# Fitting a minibinder to a YorD domain protein

How should a small helical protein cover a surface that mixes nonpolar side chains with charges and exposed backbone? Burying hydrocarbon is generally favorable, but a polar group that loses its water needs another partner. This site on the bacteriophage SP-beta YorD domain-containing protein from Paenibacillus poses that problem across a helix, loops and strands.

Target sequence: MNVAEVIIHLYPQANPLLDFIVQDDSDGNGPYIAQWNLEAAQPTEKELLAAWKAMQPTPESQIANAKRSKTAELNAACNAAILAGFTSNVLGVNHTYDFVYEAQTNLNTMLNAIIADLVSEPIIWKASKKLQPHTIDQFKTLFTDSLTHKTTNINKYWELKMTVESANSMEGVASISW

Starting binder: SKEEEAEFQFFEKFLAANAGILSDEATAYLWYNFHKKAKTKESLEKAVYYIRKGLDPEDQKDFFEFIAKFG

Backbone model:
């Protein structure tokens, strides 16, 4: 039990430098109030222990906090997986394509330019870090592949999030991973 | 022609609507692919400008080699 912390909880205006002294004599009896300068009555050991117990996290609050922390970890892992890029075989073999936020915007803008009839093929785009020609049909399929990459990761996140929400123990929450 | 100038100006407005979120590299790709349709001196000059502005030297070399090969 942290006796000074309990006292400040009970008396939020107390000054821990002036209003009380907590000592531990290293005799196995633990900390105690060696000096009390407040006008309020000094708390008894029973009152200190009751307040300390009330300050402790409940098992329910510990699990709820673990769930929030795990969900945030899974969200971050999902975002990292989306941003890491995706694979598509639209050119006949597997290539990797960037999918950082700027790349997502760039894909949308090129698709919009195609739809608005502002550009003609071959559509120039990096595949595996090299510029490759794409037909309009290939680029439209590439865009669909990018959406599948995004939705596959988002669906995985939601499935894992539901598993976290259903967990009933700290161990159950801890065992869930990306 | 009037049609060529109108298409060029519309494309500029299209890009301006995205200017705060487009990279210079993507702008180079868009101008080049517009140029392949428009085939004007002005659209080529825009494409070359953004290739040099937006790409590092290795990517510029790759882009100009692509243009030499595919038009």
């Amino acid at each position: 039990m942290n006796v000074a912390e309990v006292i400040i909880h009970l008396y939020p205006q107390a000054n821990p430098l002036l209003d009380f002294i907590v000592q531990d004599d290293s005799d196995g009896n633990g900390p105690y109030i060696a000096q009390w300068n407040l006008e309020a009555a000094q708390p008894t050991e029973k009152e200190l222990l009751a307040a300390w117990k009330a300050m402790q996290p409940t098992p329910e609050s510990q699990i709820a906090n673990a769930k929030r922390s795990k969900t945030a970890e899974l969200n971050a892992a999902c975002n990292a997986a989306i941003l890491a890029g995706f694979t598509s075989n639209v050119l006949g073999v597997n290539h990797t394509y960037d999918f950082v936020y700027e790349a997502q915007t760039n894909l949308n803008t090129m698709l919009n330019a195609i739809i608005a009839d502002l550009v003609s093929e071959p559509i120039i785009w990096k595949a595996s870090k090299k510029l490759q020609p794409h037909t309009i049909d290939q680029f439209k399929t590439l865009f669909t592949d990018s959406l599948t990459h995004k939705t596959t990761n988002i669906n995985k996140y939601w499935e894992l999030k539901m598993t976290v929400e259903s967990a009933n123990s700290m161990e159950g929450v801890a065992s869930i991973s990306w | 022609s009037k049609e060529e100038e109108a298409e060029f100006q519309f494309f500029e407005k299209f890009l301006a609507a995205n200017a705060g979120i487009l990279s210079d590299e993507a702008t180079a790709y868009l101008w080049y692919n517009f140029h392949k349709k428009a085939k004007t001196k002005e659209s080529l000059e825009k494409a070359v400008y953004y290739i040099r502005k937006g790409l590092d030297p290795e990517d510029q070399k790759d882009f100009f080699e692509f243009i030499a090969k595919f038009g």

The structures and outcomes described here are a structural model's predictions, plausible but untested by experiment. Each round makes replacements in the reference, the best design so far. The binder has 71 residues, so every residue numbered above 100 belongs to the target.

## 1. E25W

E25W underperforms the starting design in silico. Glu25, in the binder's second helix, forms a salt bridge with target Lys126. Tryptophan gives up that charge and adds bulk, either of which may explain why the variant cannot be placed confidently.

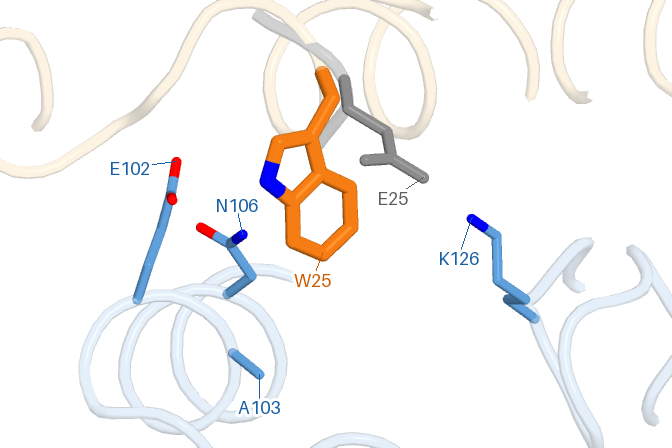
E25W is shown with the old side chain in gray, the new one in orange, and target Glu102, Asn106 and Lys126 in blue. Each close-up shows one of several predicted models, with close polar atoms joined by dashes; the discussion ignores those that don't recur across predictions.

## 2. F63A

In silico, F63A underperforms by a wide margin. Phe63, in the fourth helix, rests against target Ile124 and Leu131, and alanine leaves the binding geometry uncertain. This reference seems to rely on the ring to cover those strand residues.

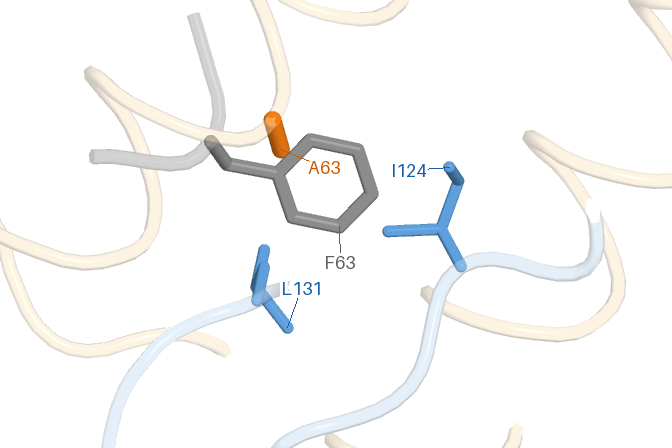
F63A is shown beside target Ile124 and Leu131.

## 3. I21Q+D59L+D62M

I21Q+D59L+D62M underperforms in silico. In the reference, loop residue Ile21 touches target Thr105, while in the fourth helix Asp59 pairs with Lys126 and Asp62 hydrogen-bonds to the Leu131 backbone. No reliable complex emerges, perhaps because leucine and methionine side chains cannot make those polar links.

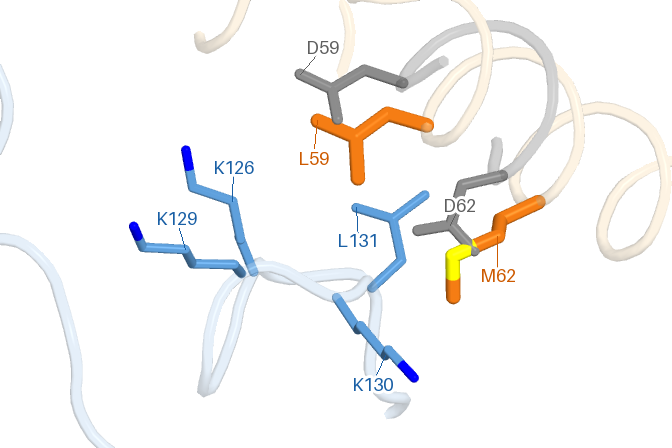
D59L+D62M appears with target Lys126, Lys129, Lys130 and Leu131.

## 4. F34A

The reference outperforms F34A in silico. Phe34, in the second helix, only grazes target Leu118 and Val119, yet the variant has no dependable placement. Such light contact does not explain the loss.

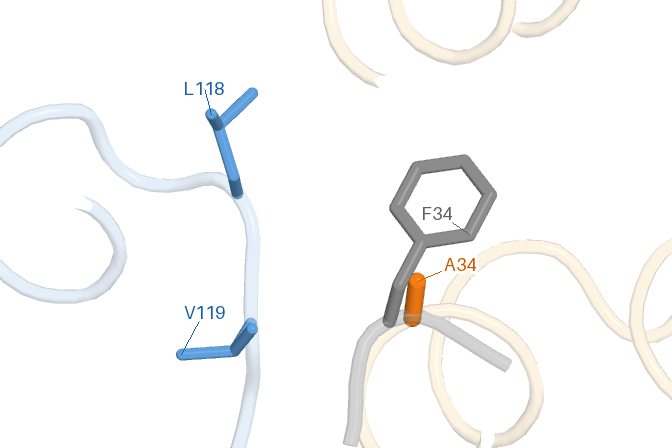
F34A is drawn near target Leu118 and Val119.

## 5. E25Y+K37Y+F66L

E25Y+K37Y+F66L greatly underperforms in silico. Lys37, in the second helix, engages the target loop from Asp117 to Ser120 through packing, hydrogen bonds and a salt bridge to Asp117. The tyrosines remove its charge and that of Glu25, while leucine shrinks Phe66 against the strands. The resulting complex is uncertain, and no single replacement can be blamed.

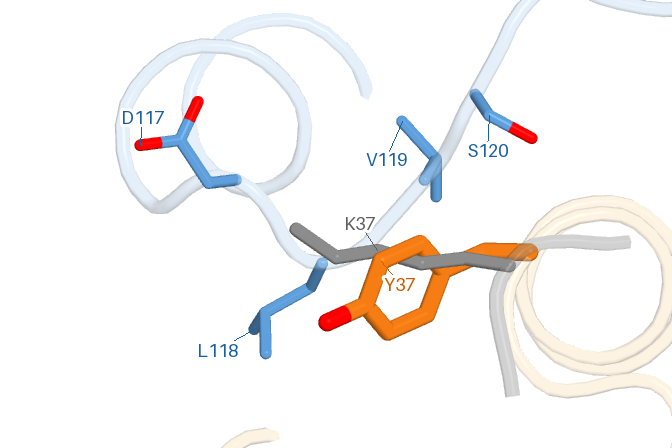
K37Y is shown with target Asp117 through Ser120.

## 6. I21E

I21E performs about level with the reference in silico and is not kept. Glutamate touches target Thr105 as isoleucine does, suggesting that this loop position tolerates a charge. Elsewhere, Tyr29 leaves Ile124 and Asn33 loses its hydrogen bonds to Ser120, at no evident net cost.

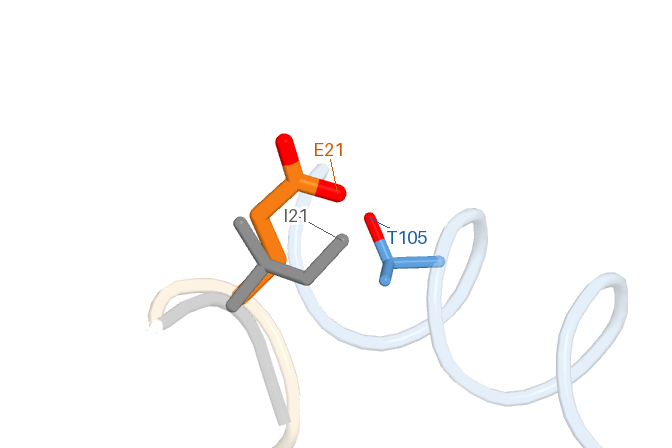
I21E appears next to target Thr105.

## 7. F66A

F66A underperforms heavily in silico. From the fourth helix, Phe66 spans target Ile124, Leu131, Gln132 and Pro133. With the rest of the binder unchanged, a methyl group probably leaves this patch poorly covered, and the model settles on no clear arrangement.

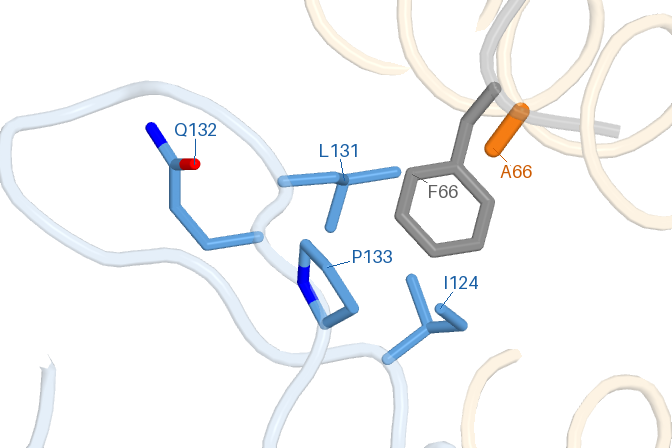
F66A is drawn with target Ile124, Leu131, Gln132 and Pro133.

## 8. F14V+F66W

The reference far outperforms F14V+F66W in silico. Phe14, in the first helix, lies against target Thr109, Asn112, Ala113 and Leu118. Valine may be too short there, or tryptophan may crowd the strands; without a trustworthy structure, both remain possible.

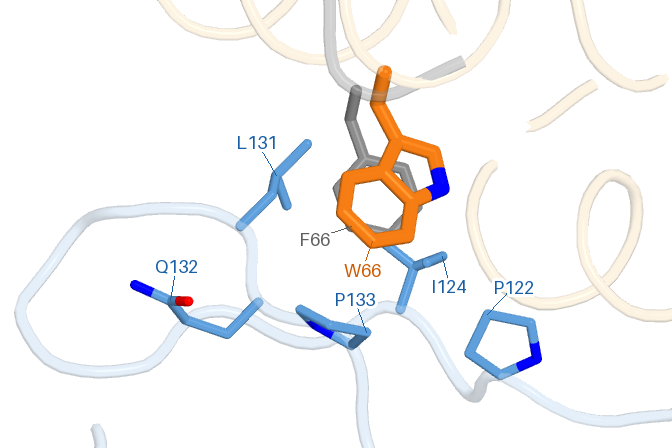
F66W is shown among target Pro122, Ile124, Leu131 and Pro133.

## 9. F14I+K37R+D62S

F14I+K37R+D62S underperforms markedly in silico, and its contacts cannot be assigned. Arginine keeps the charge that pairs with target Asp117 but has a broader tip. The loss could equally come from removing the Phe14 ring or disturbing the hydrogen bond from Asp62 to Leu131.

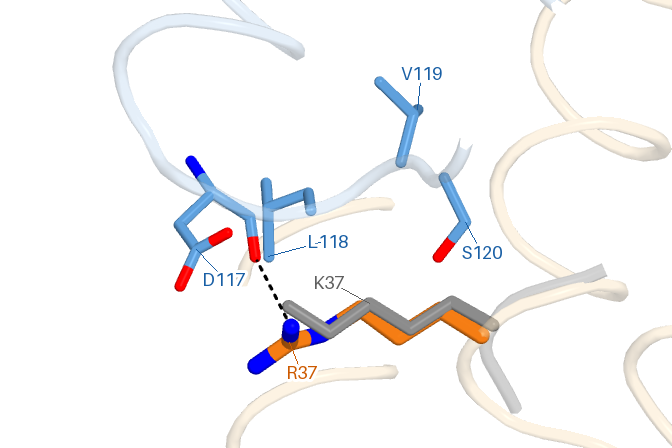
K37R appears beside target Asp117 through Ser120.

## 10. F34I+K37M+D62F

By a large margin, F34I+K37M+D62F underperforms in silico. Methionine cannot form the salt bridge to target Asp117, and a phenylalanine side chain cannot hydrogen-bond to Leu131. Isoleucine also puts a branched residue into the second helix. Any of these could account for the unresolved complex, and the starting design remains the reference.

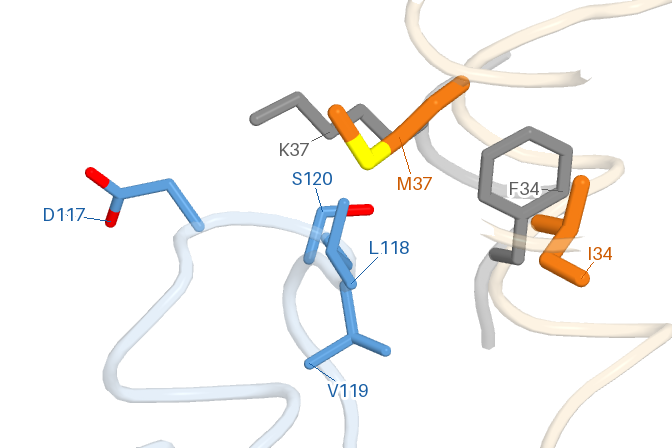
F34I+K37M is drawn with target Asp117, Leu118, Val119 and Ser120.

## 11. A26M+Y32L+F66A

A26M+Y32L+F66A outperforms the starting design in silico and becomes the reference. In the second helix, Ala26 reaches only target Asn106, whereas the long, flexible Met26 also meets Thr109, Met110 and Trp125. Leu32 retains the tyrosine's contact with Ile124, and Ala66 merely brushes the strands.

Around them, Lys36 gains hydrogen bonds to the Ser120 and Pro122 backbone, and Asn33 packs against Ile124. The Glu25 salt bridge is lost, as is some packing by Leu22 and Tyr29. Since F66A alone is harmful, its companions evidently compensate. Methionine's reach is a plausible reason, but no variant isolates it.

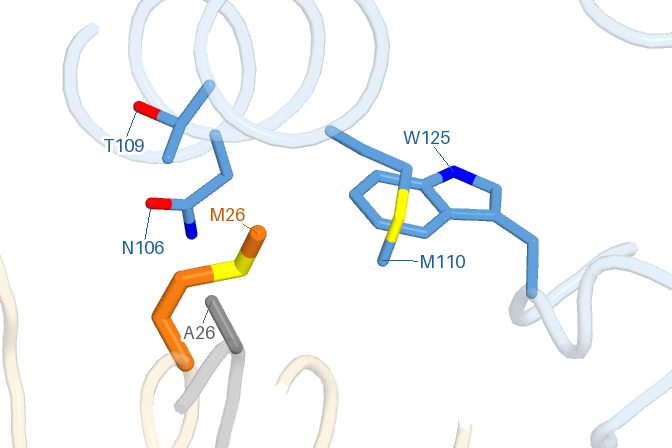
A26M is shown with target Asn106, Thr109, Met110 and Trp125.

## 12. I21V+L22K+F70L

I21V+L22K+F70L strongly underperforms the new reference in silico. Phe70, in the fourth helix, now covers target Pro122, Ile124 and Pro133, and aromatic faces generally suit proline rings. Leucine may fit less well, although the loop replacements near Thr105 and Thr109 could also explain the uncertain placement.

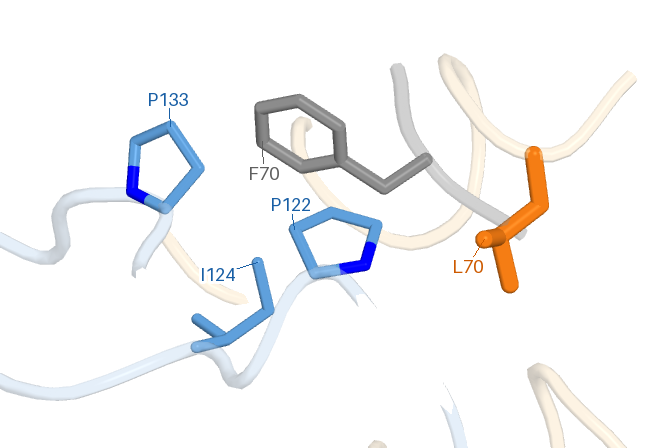
F70L appears with target Pro122, Ile124 and Pro133.

## 13. F10I+F14M+N33I

In silico, F10I+F14M+N33I underperforms severely. Asn33, in the second helix, sits against target Met110, Val119 and Ile124 while hydrogen-bonding to the Ile124 backbone. An isoleucine side chain cannot make that bond, and the first helix also loses rings that touch Leu118. No convincing complex is available to separate these effects.

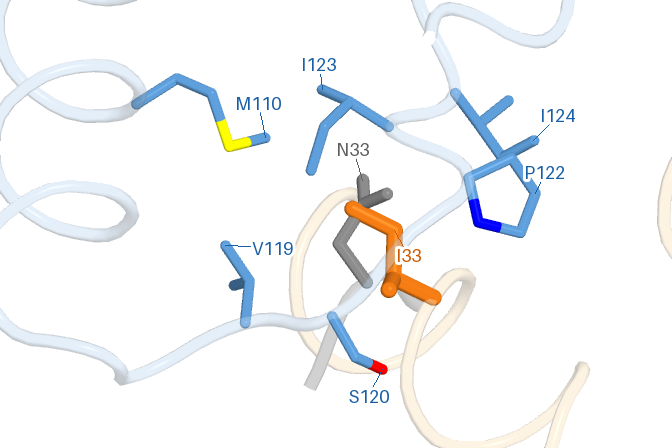
N33I is drawn among target Met110, Val119, Ile123 and Ile124.

## 14. F10K+N33Y

F10K+N33Y is far outperformed by the reference in silico, and its interface is undefined. Lysine brings a charge to a position facing target Leu118, while tyrosine may be too large for the space Asn33 fills. Both losses involving position 33 suggest that a compact amide suits it, though neither tests it alone.

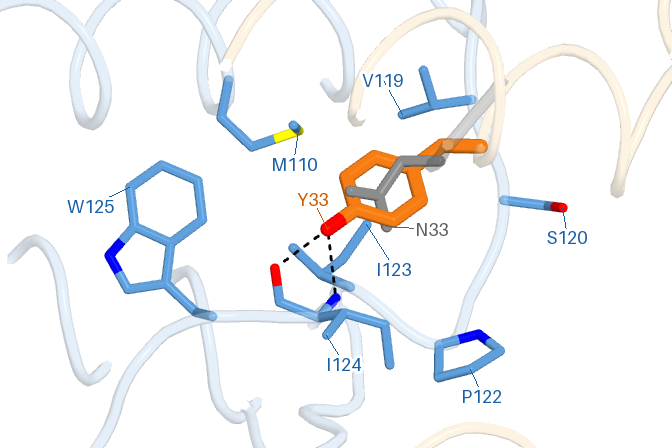
N33Y is shown near target Met110, Val119, Ile124 and Trp125.

## 15. F63A

F63A greatly outperforms the reference in silico and is carried forward. Here Phe63 contacts only target Leu131, which alanine scarcely reaches. Asp62 regains its hydrogen bond to that residue's backbone, Lys37 trades its salt bridge for packing against Asp117 and Leu118, and Tyr29 leaves Trp125.

This reverses round 2, so the effect depends on A26M+Y32L+F66A. With those present, removing the ring may let the binder settle more comfortably.

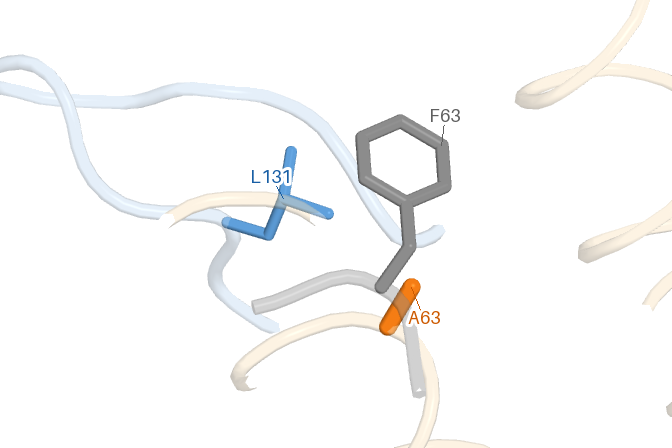
F63A appears beside target Leu131.

## 16. F10A+Y29L

F10A+Y29L outperforms the reference in silico and takes its place. In the second helix, Leu29 meets target Trp125 as well as Leu131, where tyrosine meets only the latter. Ala10 largely withdraws from Leu118, and Leu131 gains packing from Asp59 while losing the hydrogen bond from Asp62. A better fit on the strands may outweigh these losses, but the replacements are not tested separately.

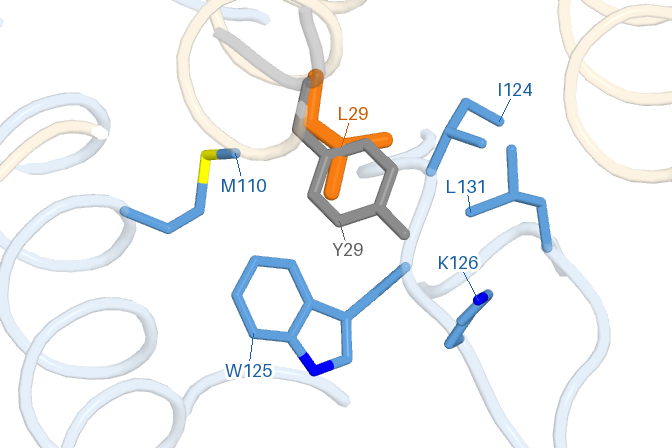
Y29L is drawn with target Ile124, Trp125, Lys126 and Leu131.

## 17. A63L

A63L underperforms sharply in silico. Leucine restores packing against target Leu131, but Leu29 shifts from Leu131 to Ile124, Phe11 leaves Leu118, and Asn33 loses Met110 while gaining hydrogen bonds to Ser120. As in round 15, bulk at position 63 seems to disturb the wider fit of the remodelled interface.

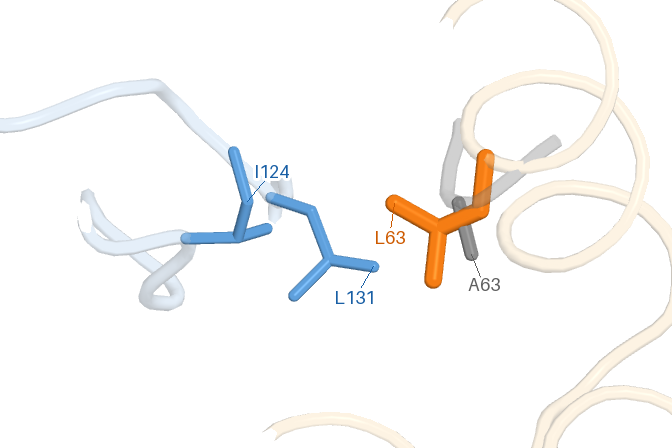
A63L is shown with target Ile124 and Leu131.

## What the predictions favor

The best design comes from round 16 and carries F10A+A26M+Y29L+Y32L+F63A+F66A. It far outperforms the starting design in silico, and its interface is predicted with confidence.

Final binder: SKEEEAEFQAFEKFLAANAGILSDEMTALLWLNFHKKAKTKESLEKAVYYIRKGLDPEDQKDAFEAIAKFG

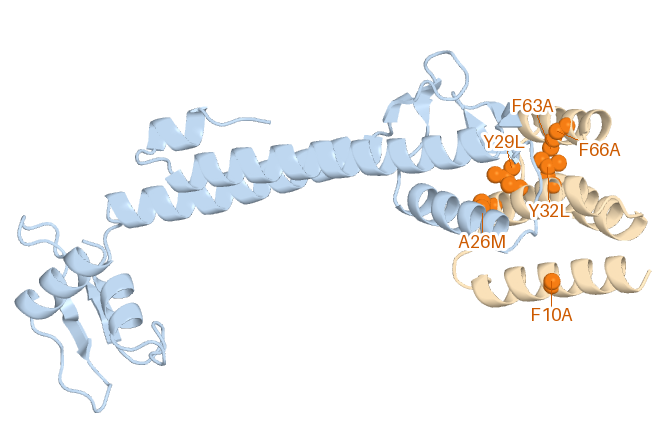
The final complex shows the target in pale blue and the binder in pale orange, with side chains that differ from the start as orange spheres.

The predictions favor an interface centered on the binder's second helix. Flexible, nonpolar Met26 reaches from the target helix to Trp125, while Leu29, Leu30 and Leu32 cover Met110 and the strands. Compact, polar Asn33 and the long Lys36 and Lys37 supply hydrogen bonds to exposed target backbone.

Aromatic residues flank this center, with Phe11 and Phe14 at Leu118 and Phe70 against the target's prolines. Acidic Glu25 and Asp59 pair with Lys126, and Asp62 with Lys130. Many of these preferences rest on contacts or combined replacements, so they are tentative.

The model disfavors swapping the charged and hydrogen-bonding residues for nonpolar or aromatic ones, and it disfavors trimming Phe34. It favors alanine at positions 63 and 66 alongside Met26 and Leu32, but neither alanine alone in the starting design. Once that arrangement is in place, bulk at position 63 is best avoided, even when it adds a local contact.